The target was a SnoaL-like domain-containing protein from Actinomycetes, possibly one domain of a longer chain: MSNKDVVAGFFAAGEADDVAAAIAHFAEDGVWIAAEGPEPGTTYRKPAMSELLTKLITVRKEYEAKGVKIAYGDLVEAGDKVYLEIVISLDGKVLDRSVDVFTVVDGRIAVKDVYRKA

The starting binder was a nanobody (VHH): EVQLVESGGGLVQAGGSLRLSCVASGIDFFVALLAWYRQPPGNERDWVATIYFISTNYADSVKGRFTVSRDNAKNTLYLQMNSLEPEDTATYYCWDFLNDIWGQGTLVTVSS

Folding the sequences together gives this model.
């Protein structure tokens, strides 16, 4: 299973609303680093990242129901990294552009590092 | 109960600066899509700026002069307004996209 397949599995589980399965793709000591907060960003470990993902799934479904569009780019693998561009828009206006950078080690996500264009 | 409360409006001379605040309660502020709008006297509400996480977007008329920001610890949205012009005179509102809730507004008057 490629590093891209691990990351794709994380997103597929999230799309299926299976927070436990999605978070199981992270290593036990894996981290999710937000774009916000002091350097390197607000950092979430497994219990906190499960709460974050639950919140994000709920809010994104509500936003989509009100016309927000989420465009996922192709997963790009380079060494132990997997890159994903995401564009969020409403009524043809771009609201957010971001890049998720995943570090995958031994078939598990060690780091999900989120970059957002200000 | 979702509530947004704007403050910081007032009378300011052209070329001056003013910072507006919007304190939010009853919303999940961290993930909120929030905006500033303004209503000039006798006119419709006009979009000013939007913020989602740290991503910001501005109306052309305010780019380079206005900066929207947020303090998640204080559940507060800010609008820093610099180089104010008489045309910026309006009641300024904050808005929460998800709940479609507006604050009561804060009046900014820019005199020449």
């Amino acid at each position: 299973m490629s590093n891209k397949d691990v990351v794709a599995g994380f997103f597929a589980a999230g799309e299926a609303d299976d927070v436990a399965a999605a978070i199981a793709h992270f290593a036990e000591d894996g981290v999710w680093i937000a774009a916000e907060g002091p350097e390197p960003g607000t950092t979430y470990r497994k219990p906190a990242m499960s709460e974050l993902l639950t919140k994000l799934i709920t809010v994104r479904k509500e936003y989509e129901a009100k016309g927000v569009k989420i465009a996922y780019g192709d997963l790009v693998e380079a060494g132990d990294k997997v890159y994903l561009e995401i564009v969020i828009s409403l009524d043809g206006k771009v609201l957010d552009r971001s890049v998720d950078v995943f570090t995958v080690v031994d078939g598990r996500i060690a780091v999900k590092d989120v970059y957002r264009k200000a | 109960e979702v509530q947004l409360v704007e403050s910081g409006g007032g009378l300011v001379q052209a070329g001056g600066s003013l910072r507006l605040s919007c304190v939010a309660s009853g919303i999940d502020f961290f993930v909120a899509l929030l905006a500033w709008y303004r209503q000039p006297p006798g006119n419709e509400r006009d979009w000013v700026a939007t913020i989602y996480f740290i991503s910001t977007n501005y109306a052309d008329s305010v780019k380079g002069r206005f900066t929207v920001s947020r303090d998640n610890a204080k559940n507060t949205l800010y609008l820093q307004m610099n180089s104010l012009e008489p045309e910026d005179t309006a009641t300024y509102y904050c808005w929460d996209f998800l709940n479609d809730i507006w604050g009561q507004g804060t009046l900014v008057t820019v005199s020449s």

Residues are numbered sequentially along each chain, not by an antibody scheme. Every structure and every verdict on binding here is a prediction from a modelled interface, not a measurement.

The site combined a target helix, carrying K55, V59, E62, Y63 and K66, with strands carrying I88, L90, L95, D96 and R116, and a loop bearing E36. The nanobody's CDR1 and CDR3 lay mainly against the helix, and its CDR2 mainly against the strands. All mutations were in the nanobody, and each design was compared with the best so far, called the reference.

## Design 1: Y52L/F53W

In CDR2, Y52 had rested against target Y63, I88 and D96, and F53 against E36 and R116. The double mutation was predicted to be beneficial and became the reference. The new leucine touched only I88, while W53 kept R116 and reached target L56 and D96. Nanobody I54 lost E36. The broad indole may have compensated for the smaller neighbour, though neither mutation was tested alone.

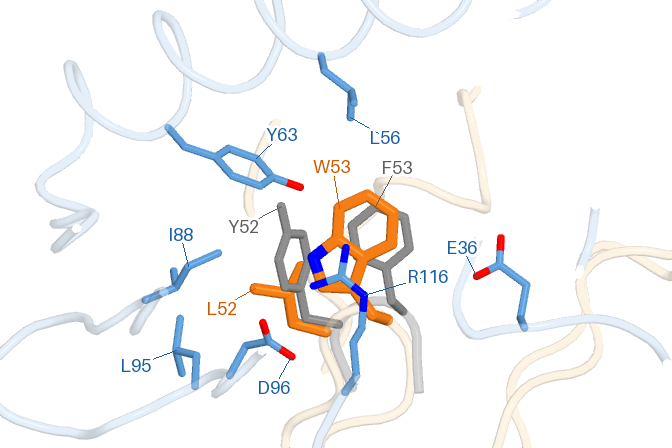
Y52L/F53W near target L56, I88, D96 and R116, with old side chains gray, new ones orange and target residues blue. These views use one predicted model apiece and draw its polar contacts as dashes; the description keeps to bonds found in a majority of the models.

## Design 2: D28E/V31D/L33M/S55W

In CDR1, D28 formed a salt bridge with target K55, V31 touched K55 and V59, and L33 touched Y63 and L95. Both V31 and L33 made backbone hydrogen bonds to Y63, while CDR2's S55 bonded to target D96 and the K117 backbone. This design ranked far lower, with no reliable pose. A charge beside V59 or an indole crowding the strands could have been responsible.

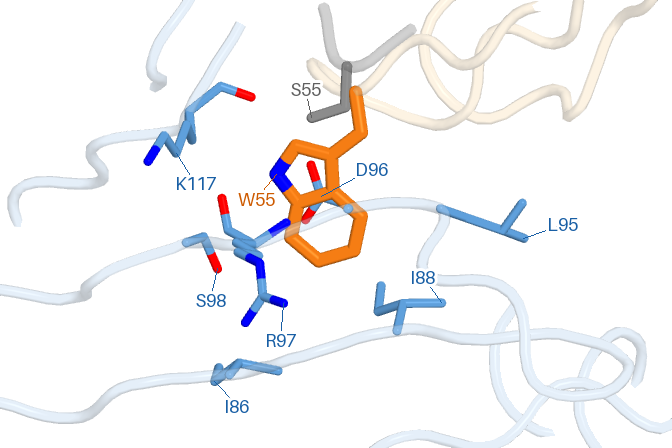
S55W laid onto the reference pose, near target L95, D96 and K117.

## Design 3: V31A/T50K/W53Q/I54L

V31 lay on the target helix, T50 grazed L95, W53 covered L56, D96 and R116, and I54 touched R116. By the model, the variant was much less likely to bind, and it could not be placed with confidence. Shrinking V31 and replacing the indole with an amide probably removed useful nonpolar surface.

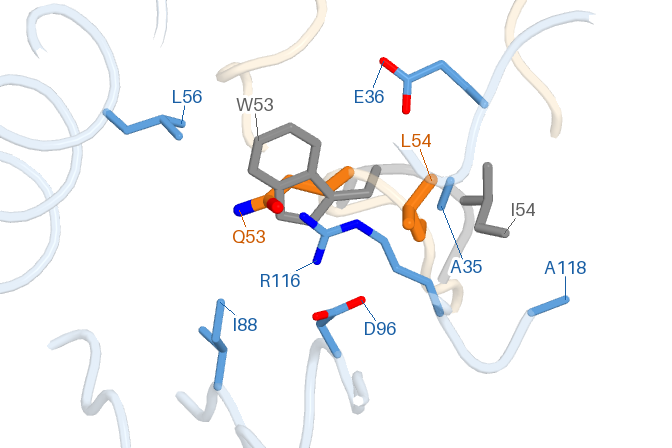
W53Q/I54L laid onto the reference pose, near target L56, D96 and R116.

## Design 4: L52F/W53F/I54K/N57F

Within CDR2, L52 touched target I88, W53 touched L56, D96 and R116, and I54 touched R116. N57 lay against K93 and hydrogen-bonded to the V94 backbone. The combination ranked higher and was carried forward.

F52 now spanned target I88, L95 and D96, F53 kept D96 and R116, K54 reached A118, and F57 settled on L95. Nanobody S55 traded D96 for a hydrogen bond to the L95 backbone, and L33 let go of L95. Aromatic cover over the hydrophobic strand residues plausibly outweighed the lost polar bonds, although no single mutation can be credited.

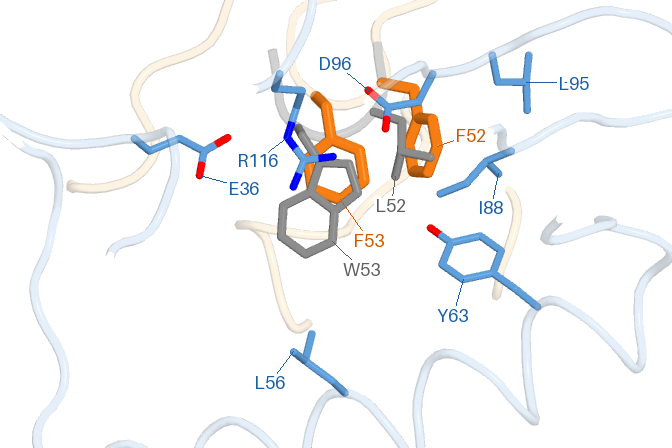
L52F/W53F near target I88, L95, D96 and R116.

## Design 5: F30L/V31D

CDR1's F30 leaned on target E36, and V31 on V59, with its backbone bonded to Y63. The pair was predicted to be strongly deleterious. L30 found no stable partner, and D31 kept the backbone bond but lost V59. A carboxylate is costly to shield from water, so it was probably a poor replacement beside that valine.

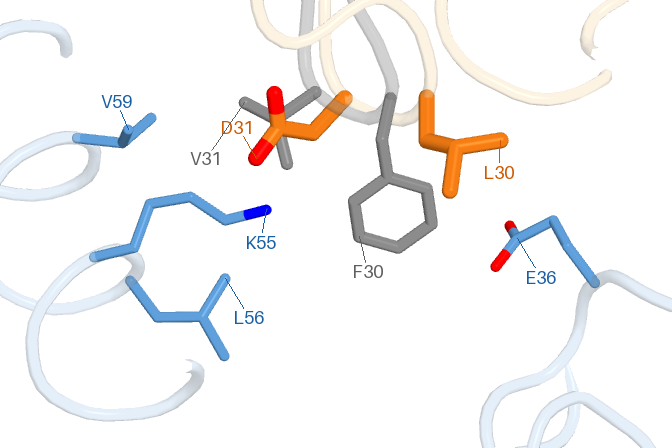
F30L/V31D near target E36 and V59.

## Design 6: D28T/F30Y/F52L/F53L

D28 paired with target K55 and F30 touched E36, while F52 covered I88, L95 and D96, and F53 covered D96 and R116. The result ranked far below the reference. T28 touched K55 and V59 without a salt bridge, and Y30 shifted to target L52. The leucine at 52 kept only L95, while that at 53 kept both partners. Thinner packing on the strands may have compounded the changes in CDR1.

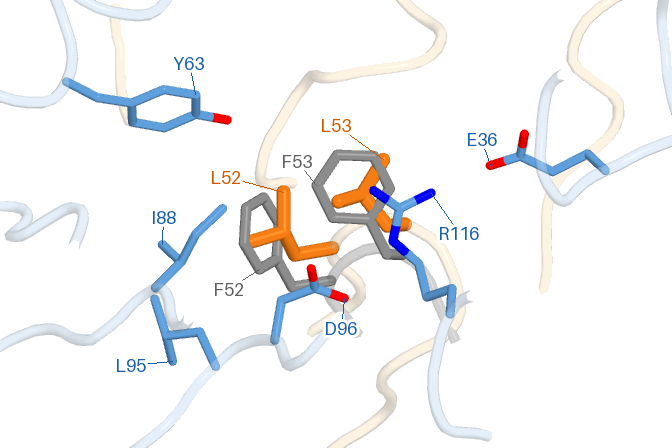
F52L/F53L near target I88, L95, D96 and R116.

## Design 7: F97M

CDR3's F97 sat among target Y63, K66, V68 and L90. Methionine there made the nanobody less likely to bind, by the model. It kept Y63, K66 and L90 but lost V68, while nanobody F52 gained Y63. A flexible chain, though hydrophobic, seemingly filled this pocket less well than a flat ring.

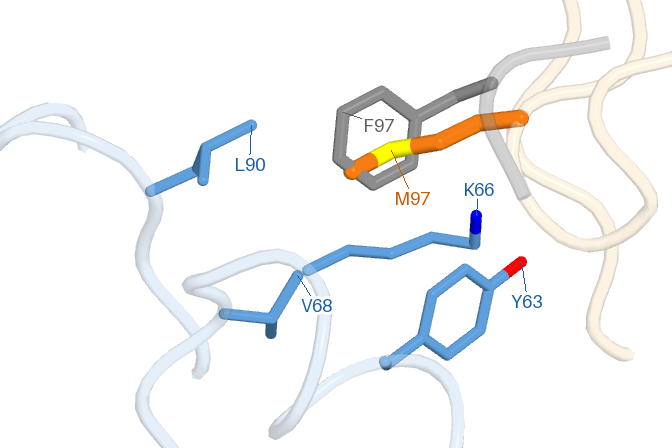
F97M among target Y63, K66, V68 and L90.

## Design 8: F53I/F97M

The same methionine replaced F97 in its pocket, and isoleucine replaced F53, which lay on target D96 and R116. This design ranked far lower. M97 behaved as before and I53 kept both partners, so the contacts alone did not explain the drop. Since F97M alone cost less, F53I probably added to the damage, perhaps because arginine stacks better on an aromatic face.

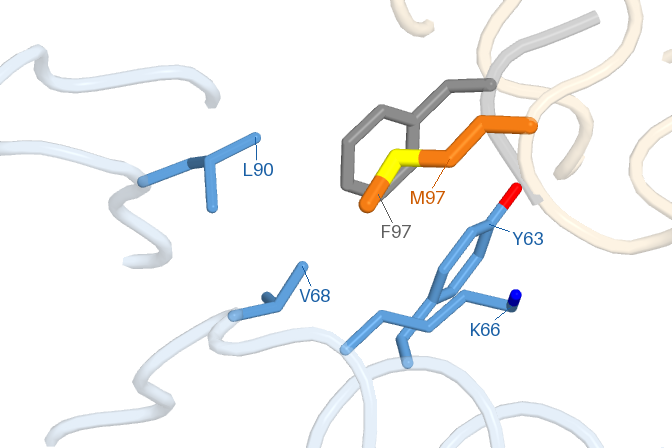
F97M, in the double mutant, among target Y63, K66, V68 and L90.

## Design 9: F97Q

Glutamine took the place of the ring between target Y63, K66, V68 and L90. The mutation was predicted to be severely deleterious, and no dependable pose emerged. Glutamine is about as long as methionine but polar, so the steeper fall suggested that the pocket favored hydrophobicity as well as shape.

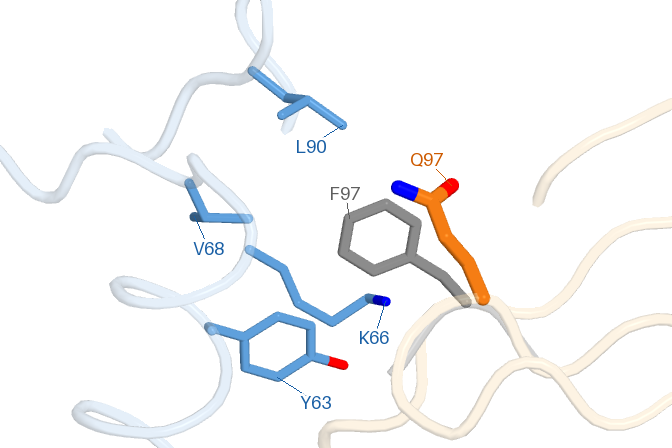
F97Q laid onto the reference pose, among target Y63, K66, V68 and L90.

## Design 10: F97R/D100N

F97 occupied that same pocket, and nearby D100 only brushed target K66. By the model, binding became far less likely, and the nanobody's position was uncertain. Arginine would bring positive charge to a greasy site beside a lysine just as D100N removed a negative one, which may have worsened the mismatch.

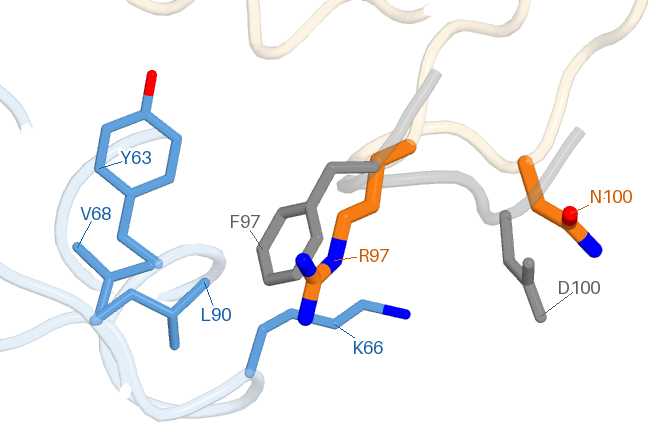
F97R/D100N near target Y63, K66, V68 and L90.

## Design 11: D28W

CDR1's D28 lay against target K55 and formed a salt bridge with it. Tryptophan was predicted to be beneficial, and this design became the reference. W28 stretched along the target helix over L52, K55, L56 and V59, and framework N72 gained a hydrogen bond to target E36. Exposed salt bridges often contribute little because water competes for both charges, so covering the helix's nonpolar face was probably worth more.

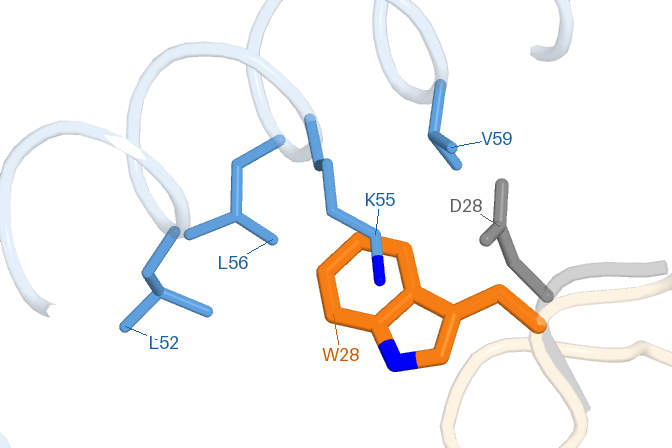
D28W beside target L52, K55, L56 and V59.

## Design 12: F52Y/F53R

F52 covered target I88, L95 and D96, and F53 lay on D96 and R116. The variant ranked much lower. Y52 lost I88, and R53 formed a salt bridge with E36 but sat close to the like charge of R116. Nanobody N72 lost its bond to E36, while S55 gained packing on L95. Repulsion and the missing ring at 53 may have outweighed the new ion pair, though the tyrosine could also have contributed.

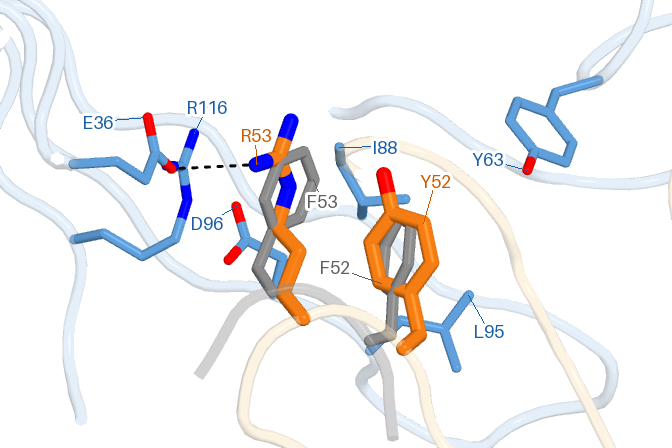
F52Y/F53R near target E36, I88, L95, D96 and R116.

## Design 13: W28D/L33V/F57Y/F97V

W28 covered the target helix, L33 met Y63, F57 lay on K93 and L95, and F97 filled its pocket. Together these mutations were predicted to be highly deleterious, leaving no trustworthy pose. W28D undid the previous gain, and valine was probably too short to span the pocket at 97.

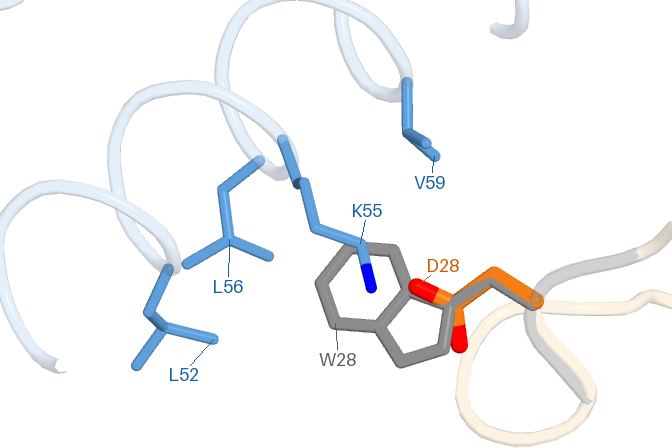
W28D laid onto the reference pose, beside target L52, K55, L56 and V59.

## Design 14: W28K/L33W/S55K/F57E

W28 and L33 lay on the target helix, S55 bonded to the L95 backbone, and F57 touched K93 and L95. This design was far less likely to bind, by the model, and its placement was unresolved. Charges replaced two packing rings, and a lysine at 28 would face target K55, but the individual costs could not be separated.

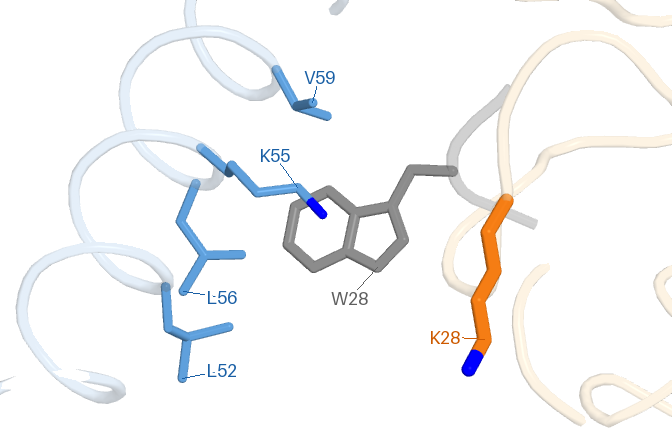
W28K laid onto the reference pose, beside target L52, K55, L56 and V59.

## Design 15: F52W/F57I/F97V/L98Y

F52 and F57 shared target L95, F97 occupied its pocket, and CDR3's L98 touched E62 and Y63. The set ranked far lower and gave no convincing pose. Every replacement remained largely hydrophobic, which suggested that size and shape mattered too.

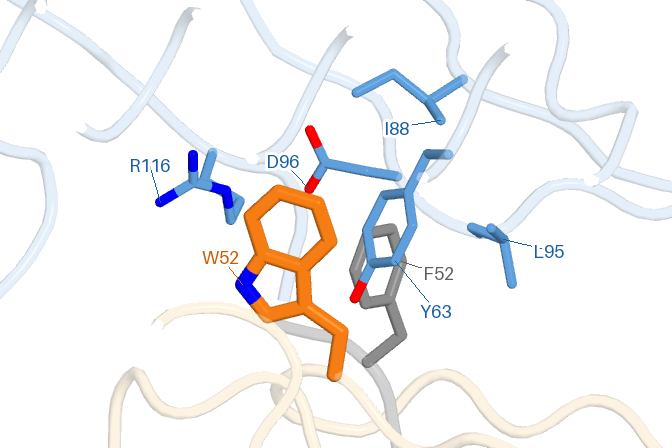
F52W near target Y63, I88, L95 and D96.

## Design 16: W28I/F30D

W28 spanned target L52, K55, L56 and V59, and F30 touched E36. The pair was predicted to be deleterious. I28 held K55 and V59 but reached neither leucine, D30 made no lasting contact, and nanobody F52 gained Y63. Reduced helix coverage and an acid near target E36 were both plausible causes.

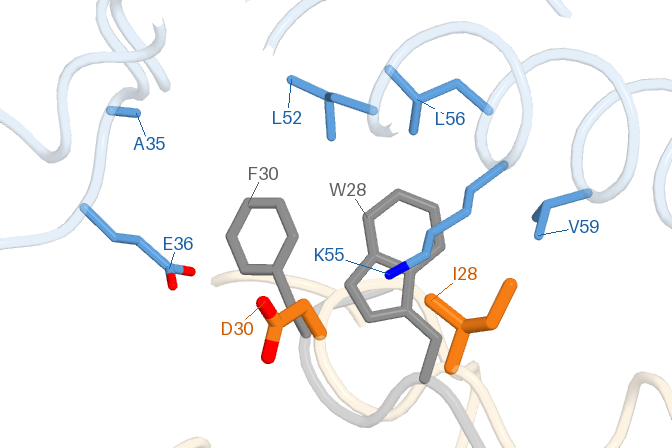
W28I/F30D near target E36, L52, K55, L56 and V59.

## Design 17: L98Y

L98 rested on target E62 and Y63. With tyrosine there, the design ranked far lower. Y98 kept both partners and added V59, and nanobody F52 gained Y63, but L33 lost its packing on Y63 and N72 its bond to E36. The larger ring apparently disturbed the fit around target Y63, so extra contacts did not mean a better interface.

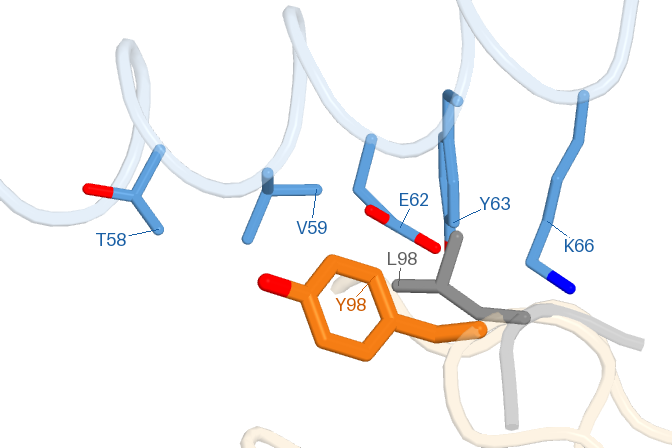
L98Y beside target V59, E62 and Y63.

## Design 18: F30Y/F52D/F57L/L98N

F30 touched target E36, F52 covered I88, L95 and D96, F57 met K93 and L95, and L98 lay on E62 and Y63. The model made this variant much less likely to bind and could not settle on a pose. An aspartate at 52 would face both hydrophobic residues and acidic D96, making it a likely contributor.

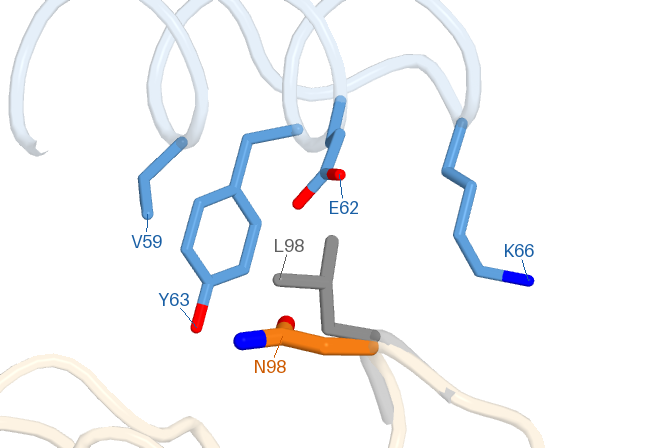
L98N laid onto the reference pose, beside target V59, E62 and Y63.

## The overall result

Design 11 was the best. It carried D28W/Y52F/I54K/N57F relative to the start, ranked far higher than it, and had a confidently predicted interface.

Its sequence was: EVQLVESGGGLVQAGGSLRLSCVASGIWFFVALLAWYRQPPGNERDWVATIFFKSTFYADSVKGRFTVSRDNAKNTLYLQMNSLEPEDTATYYCWDFLNDIWGQGTLVTVSS

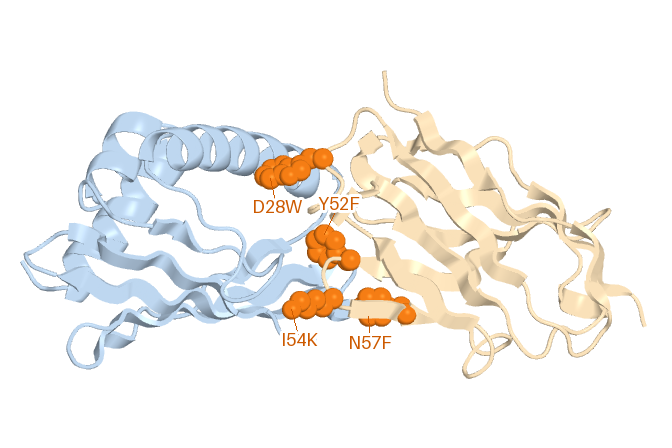
The final complex, with the target pale blue, the nanobody pale orange and side chains that differ from the start as orange spheres.

## What this target wants

The predictions favored well-fitted hydrophobic cover on both helix and strands. Single mutations gave the clearest evidence: tryptophan at nanobody position 28 over target L52, K55, L56 and V59, phenylalanine at 97 among Y63, K66, V68 and L90, and leucine rather than tyrosine at 98.

Combined mutations pointed less firmly to an aromatic at 53 against target R116, and to phenylalanines at 52 and 57 over the strand surface around L95. The best design also kept nanobody F30 on target E36, V31 and L33 on the helix with backbone bonds to Y63, and a small S55 bonded to the L95 backbone.

The predictions disfavored polar or smaller side chains at 97 and extra bulk at 98. Designs with aspartate at 31 or 52, or a nonaromatic residue at 53, also ranked far lower, though always with other mutations present. Here, fitting a nonpolar patch appeared to matter more than forming a salt bridge.